# Reading Mutations in a Nanobody Against an AhpC/TSA Family Protein

The target is an AhpC/TSA family protein from Pseudomonadota: MTRFLRYIVSAALLGAATLAAARGNELAVGQAAPRLTMTTLDGAHFDTRELKGKVVFLTFWATWCGPCRAELPALSRYASAHASQGVVVLALSLDSPADLQQVREIARDLSFPVGMLGDEHVPGYGRIWHLPVSFVIDRQGRLVVDGWKDKDPVWNATRLEREVTPLL

The starting binder is a nanobody (VHH): QLQLVESGGGLVQAGGSLRLSCTASGSPDTMGWFRQGPGKEREFVAFIFIIGGKTYYADSVKGRFTISRDNAKNTLYLQMNSLKSEDTAVYYCAAFSVTLTGFEEVWGKGTRVTVSS

Predicted complex (target, then binder):
């Protein structure tokens, strides 16, 4: 039993590592989340190393992404409602510079920082090849939600209360 | 239900060219090419966001491979030029769609490319 169970577990872990390598990232739930920096649309700077003690919700989106736009209002209300409990939402847009005005229009109504993603390859997180994709980092800086393994990548109020609020 | 069919693989000498095709039965958000060489892990090659048309390439293929799409045929292409023995792999087409009800990840069965010296 022990030898057979170890073989099955080893095969499963190898398969998961193969998929992660194919996507160009090496994220692991329970391990330190990679550092991410963001400059907001107005020039403010964020660095996830300086956000230890906070729960960080990191999300990638674009103005042309329908499911992204469907989740942003719920995320904005959640961030406002829980700001005093130490949640920080960081949102990075994959829009080109030509669409900056549209990004600013959407961001105007959001309660959290928004920046532009300058390169589709995000060190530590991999290439952003589908949207939305989100990551949750606990107060100790550990990855809790790996968006690349998320089978339901669109967030709503119910999911935020279920999966993020317990970390607060 | 989204389905993907690859074609265009074969045997080619180093320095040669091949064009891979992938026909989708629906309209995904993203399509791309991945490959798995002998004894290696599956790796990213190229992808495109269908809306907006932005394309991305692995460094190992940049300048040699070109991804493109024919909207009328719902077909993704990978033009592979200046092929090297290191490009020998099974090439997989992949597609991703995100809806309000979930996430769909679909892979083709693969097409084999062999580059001989």

The site combines target loops (Trp64, Leu94, Glu120, Arg127 through Pro132, and Lys151 through Val154) with helical patches around Ala22 and Pro67. Numbering runs sequentially along each chain, without an antibody scheme. Nothing here is measured in a lab: structures and effects alike are computed predictions. Each round mutates the baseline, the best design so far.

## Round 1: T30L+E105D

Should we expect T30L+E105D to boost binding? No, expect a decline. Binder position 30 trades a hydroxyl for a greasier side chain, and the acid at 105 shortens. Neither the start nor this variant docks convincingly, so contacts cannot tell us why.

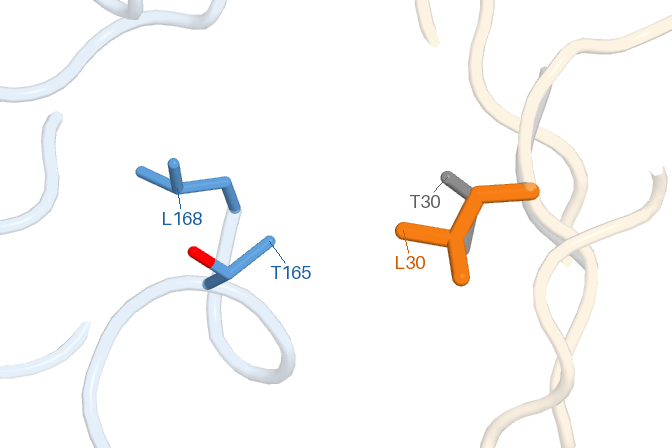
T30L near target Thr165 and Leu168, with the old binder overlaid on the new pose, the old side chain gray, the new orange and target residues blue. Each close-up shows one of several predicted models, with close polar atoms joined by dashes; the description keeps to bonds found in a majority of the models.

## Round 2: F49V

Does F49V help or hurt? It hurts predicted binding. A small branched side chain replaces the binder's ring. The lost hydrophobic surface may matter, but the placement remains uncertain.

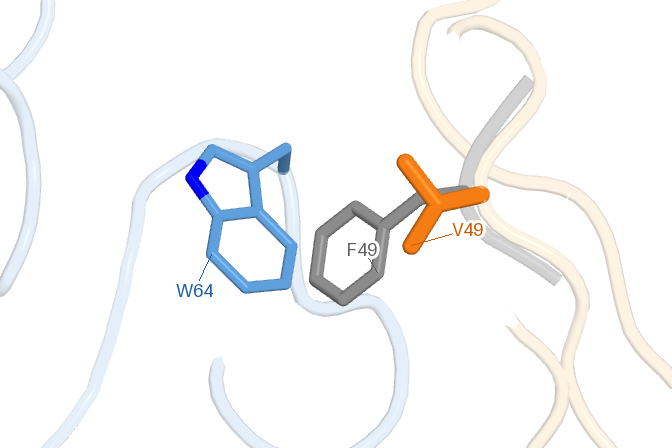
F49V near target Trp64, with the old binder overlaid on the new pose.

## Round 3: E105Q

What's the verdict on E105Q? Unfavorable: modelled binding weakens. Glutamine keeps the binder glutamate's shape but drops its charge. That hints the charge is useful, though there is no trustworthy pose to check.

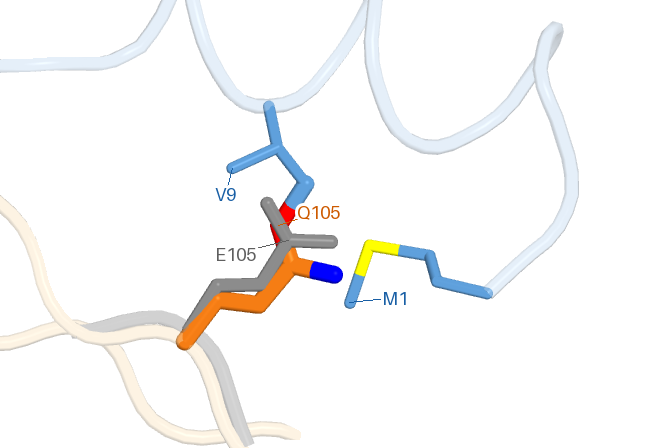
E105Q near target Met1 and Val9, with the old binder overlaid on the new pose.

## Round 4: K54V+F103Y

Will the target be bound less tightly after K54V+F103Y? Yes, according to the prediction. The binder loses a positive charge and gains a ring hydroxyl. With docking still unresolved, we cannot apportion blame.

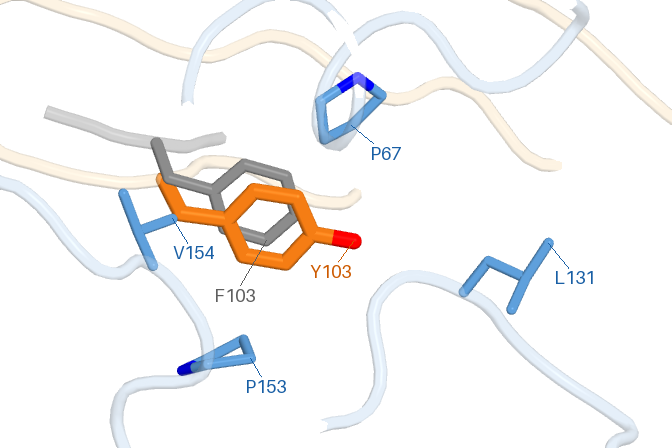
F103Y near target Pro67, Leu131, Pro153 and Val154, with the old binder overlaid on the new pose.

## Round 5: T30A+L100V

Does binding drop with T30A+L100V? Yes, computed binding drops. Both binder side chains shrink, and no reliable interface emerges to explain the result. The start remains our baseline.

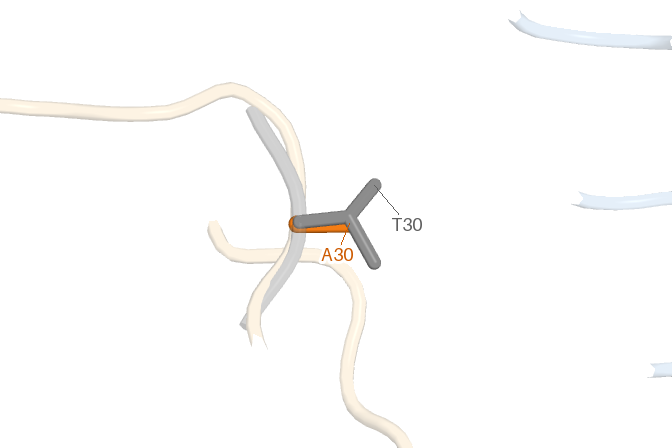
T30A, with the old binder overlaid on the new pose and no target residue close enough to draw.

## Round 6: G52P+F96Y

Does G52P+F96Y match, exceed or fall short of the baseline? It far exceeds it in predicted binding, and the binder now has a credible pose. Its Pro52 rests against target Trp64, while its Tyr96 meets target Trp129 and His130.

Proline may stiffen a loop that glycine left flexible, and tyrosine adds a polar tip to a ring among rings. Neither mutation is tested alone, and both carry forward.

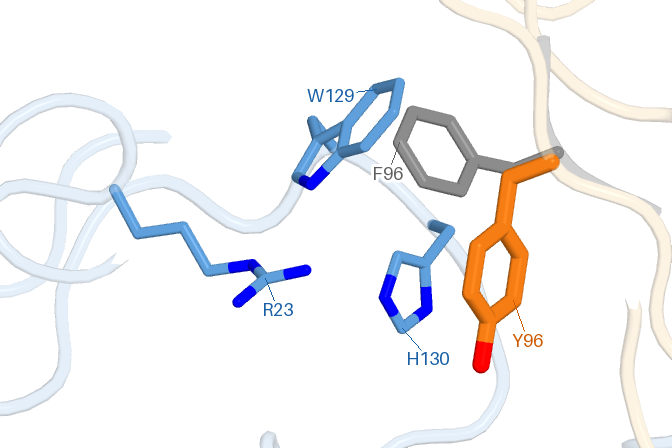
F96Y with target Arg23, Trp129 and His130.

## Round 7: Y56N+Y96H

Should we expect a boost from Y56N+Y96H? Yes, a boost is predicted. Where binder Tyr56 leaned on target Glu120, Asn56 hydrogen-bonds to both Glu120 and Arg127. Binder His96 keeps tyrosine's packing partners, target Trp129 and His130, using a smaller ring.

Elsewhere, binder Lys54 gains packing and a salt bridge with target Glu120, and binder Phe103 reaches target His130, although binder Val98 leaves target Pro153. This pair joins the baseline.

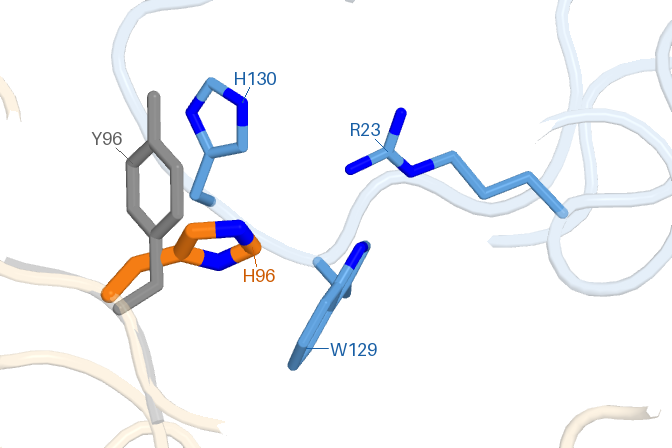
Y96H with target Arg23, Trp129 and His130.

## Round 8: T30I+F47L

Does T30I+F47L help or hurt? It hurts predicted binding badly. Binder Thr30 hydrogen-bonds to the backbone of target Trp129; isoleucine touches Trp129 and His130 but has no hydroxyl for that bond. Binder Leu47 keeps target Arg127 and Trp129 but loses Glu120.

Binder Phe49 also parts from target Trp129 and His130, and binder Arg42 from target Thr18. A new hydrogen bond from binder His96 to Trp129 apparently cannot compensate. Either mutation could be responsible, and neither stays.

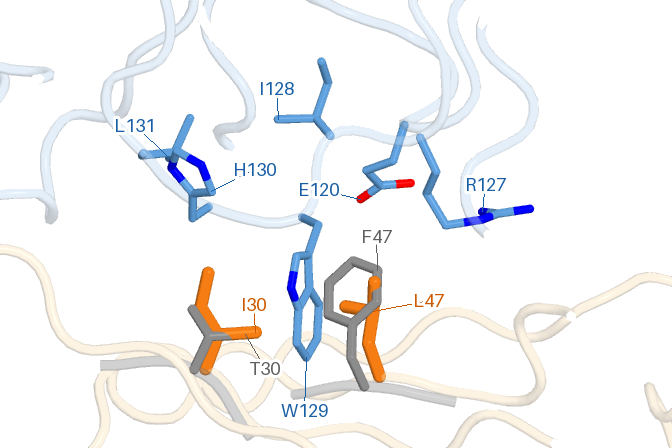
T30I+F47L with target Glu120 and Arg127 through Leu131.

## Round 9: N56Y

What's the verdict on N56Y? Indifferent: modelled binding hardly changes, and the baseline keeps Asn56. Restoring tyrosine trades the hydrogen bonds to target Glu120 and Arg127 for packing on Glu120, and binder Lys54 loses its salt bridge.

Those polar contacts therefore seem replaceable. This variant also differs from the round 6 design only by Y96H, which points to histidine as the main source of round 7's gain.

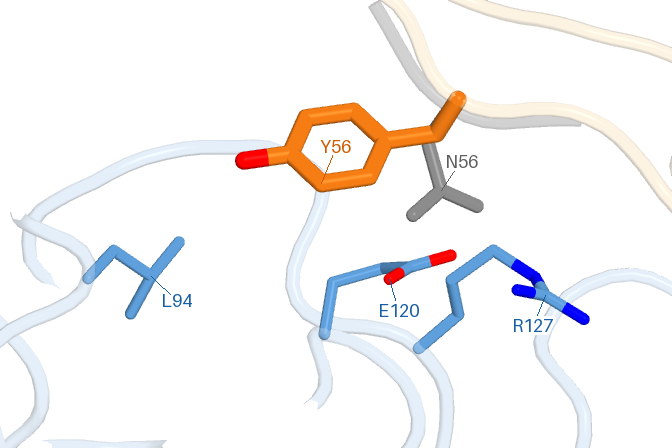
N56Y with target Leu94, Glu120 and Arg127.

## Round 10: F49L+I51Y

Will the target be held less tightly after F49L+I51Y? Yes, far less tightly in the prediction, which no longer settles on a dependable pose. In the baseline, binder Phe49 nestles among target Trp64, Leu94, Trp129, His130 and Leu131, while binder Ile51 only grazes Trp64.

Leucine probably fills that largely hydrophobic patch poorly, consistent with F49V, although the bulky tyrosine at 51 may contribute. The baseline stands.

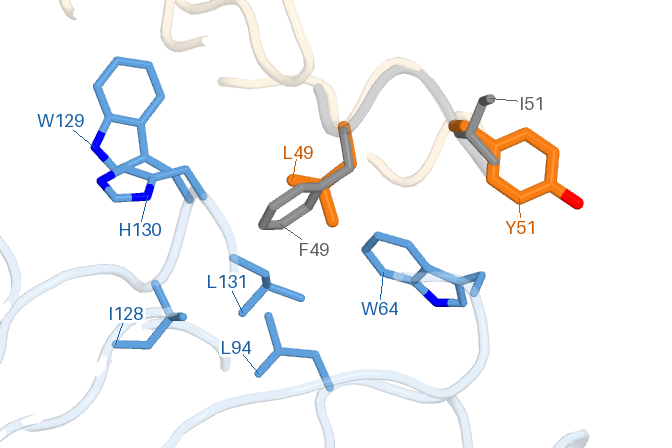
F49L+I51Y with target Trp64, Leu94 and Ile128 through Leu131.

## Round 11: F103A

Does binding drop with F103A? No, computed binding climbs. Binder Phe103 lay against target His130 and Pro153. Alanine keeps the Pro153 contact and gains a hydrogen bond between its own backbone and that of target Lys151. Removing the ring plausibly lets the main chains approach.

Binder Arg42 also gains a backbone hydrogen bond with target Ala22, and binder Phe47 reaches target Ile128. Ala103 enters the baseline.

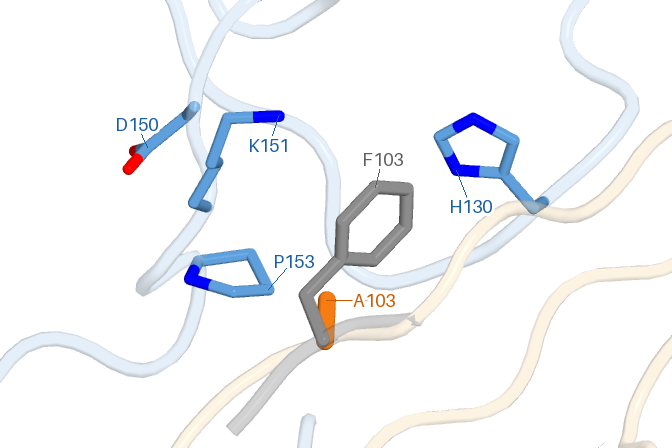
F103A with target His130, Asp150, Lys151 and Pro153.

## Round 12: N56R

Does N56R match, exceed or fall short of the baseline? Its predicted binding falls short. Arginine forms a salt bridge with target Glu120 but gives up asparagine's hydrogen bonds. Binder Lys54 switches from Glu120 to target Asp99 and Trp64, and binder Phe47 loses target Ile128.

Tyrosine gave up the same hydrogen bonds harmlessly, so the likelier problem is added positive charge near binder Lys54 and target Arg127. Asn56 stays.

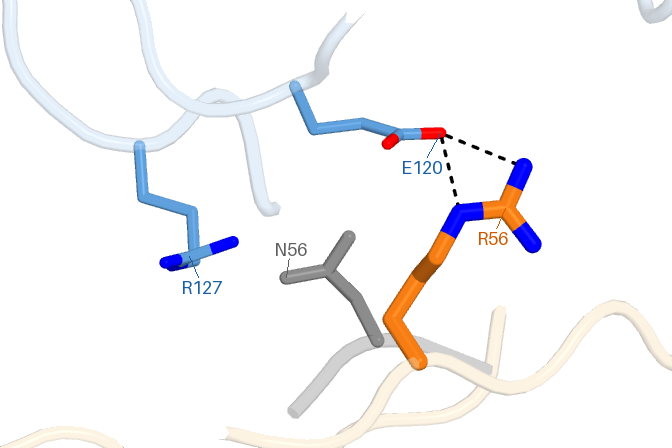
N56R with target Glu120 and Arg127.

## Round 13: N56V+E105M

Should we expect N56V+E105M to boost binding? No, expect a steep decline. Binder Glu105 forms a salt bridge with target Arg23 and a hydrogen bond to target His130; methionine preserves only its packing against target Trp129. Binder Val56 touches target Glu120 without hydrogen bonding, and binder Phe34 and Arg42 release target Ala22.

Losing the acid is a plausible cause, given E105Q, but valine may share the blame. Both are dropped.

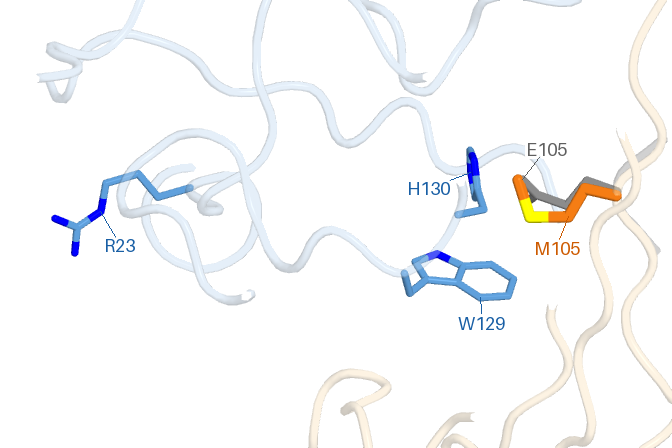
E105M with target Arg23, Trp129 and His130.

## Round 14: F47M

Does F47M help or hurt? Neither: modelled binding is about the same. The binder's ring spans target Glu120, Arg127, Ile128 and Trp129, whereas methionine touches only Trp129, and binder Thr30 picks up target His130.

Hydrophobic contact with Trp129 may be enough here, which casts some suspicion on T30I in round 8, though leucine and methionine differ in shape. The baseline keeps Phe47.

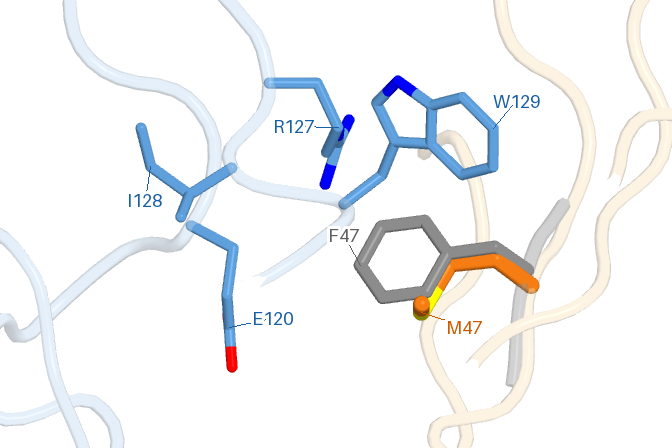
F47M with target Glu120, Arg127, Ile128 and Trp129.

## Round 15: I51F+E105W

What's the verdict on I51F+E105W? Strongly unfavorable: predicted binding is much weaker. Binder Phe51 sits more fully against target Trp64, and binder Trp105 lies against target Trp129 and His130. But glutamate's salt bridge and hydrogen bond vanish, binder Arg42 leaves target Ala22, and binder Phe47 leaves target Ile128.

Aromatic packing seems a poor substitute for those polar links, although the two mutations are not separated. Neither is kept.

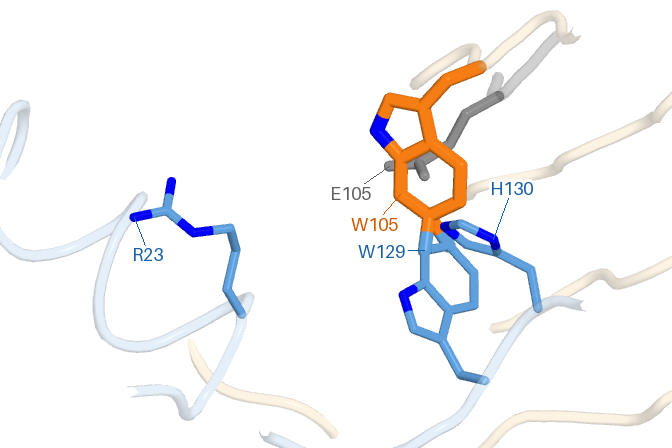
E105W with target Arg23, Trp129 and His130.

## What does this target want?

The top-ranked variant comes from round 11 and carries G52P+Y56N+F96H+F103A relative to the start: QLQLVESGGGLVQAGGSLRLSCTASGSPDTMGWFRQGPGKEREFVAFIFIIPGKTNYADSVKGRFTISRDNAKNTLYLQMNSLKSEDTAVYYCAAHSVTLTGAEEVWGKGTRVTVSS

Its predicted binding is far better than the start's, and its interface is modelled with confidence.

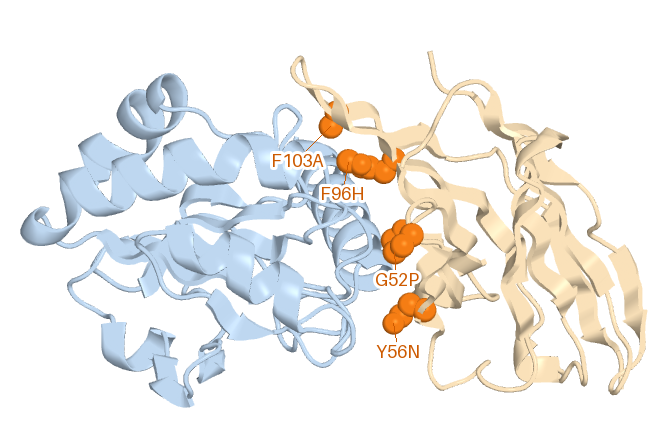
The whole final complex, with the target pale blue, the binder pale orange and side chains that differ from the start as orange spheres.

The predictions favor a binder that surrounds target Trp129 and His130. On the binder, that means an aromatic Phe49 in the hydrophobic patch, a compact His96 that packs on both residues and hydrogen-bonds to His130, and a Thr30 hydroxyl for the Trp129 backbone. Glutamate at 105 links target His130 and Arg23, and every variant replacing it ranks lower.

Around that center, the predictions favor binder Pro52 against target Trp64, though it is only tested in a pair, and a small Ala103 whose backbone meets target Lys151. Binder position 47 accepts phenylalanine or methionine, and 56 accepts asparagine or tyrosine.

They argue against shrinking binder Phe49, placing arginine at 56 or a bulky ring at 103, and neutralizing Glu105. On the weaker evidence of paired mutations, they also discourage removing the hydroxyl at 30 or putting an aromatic ring at 51.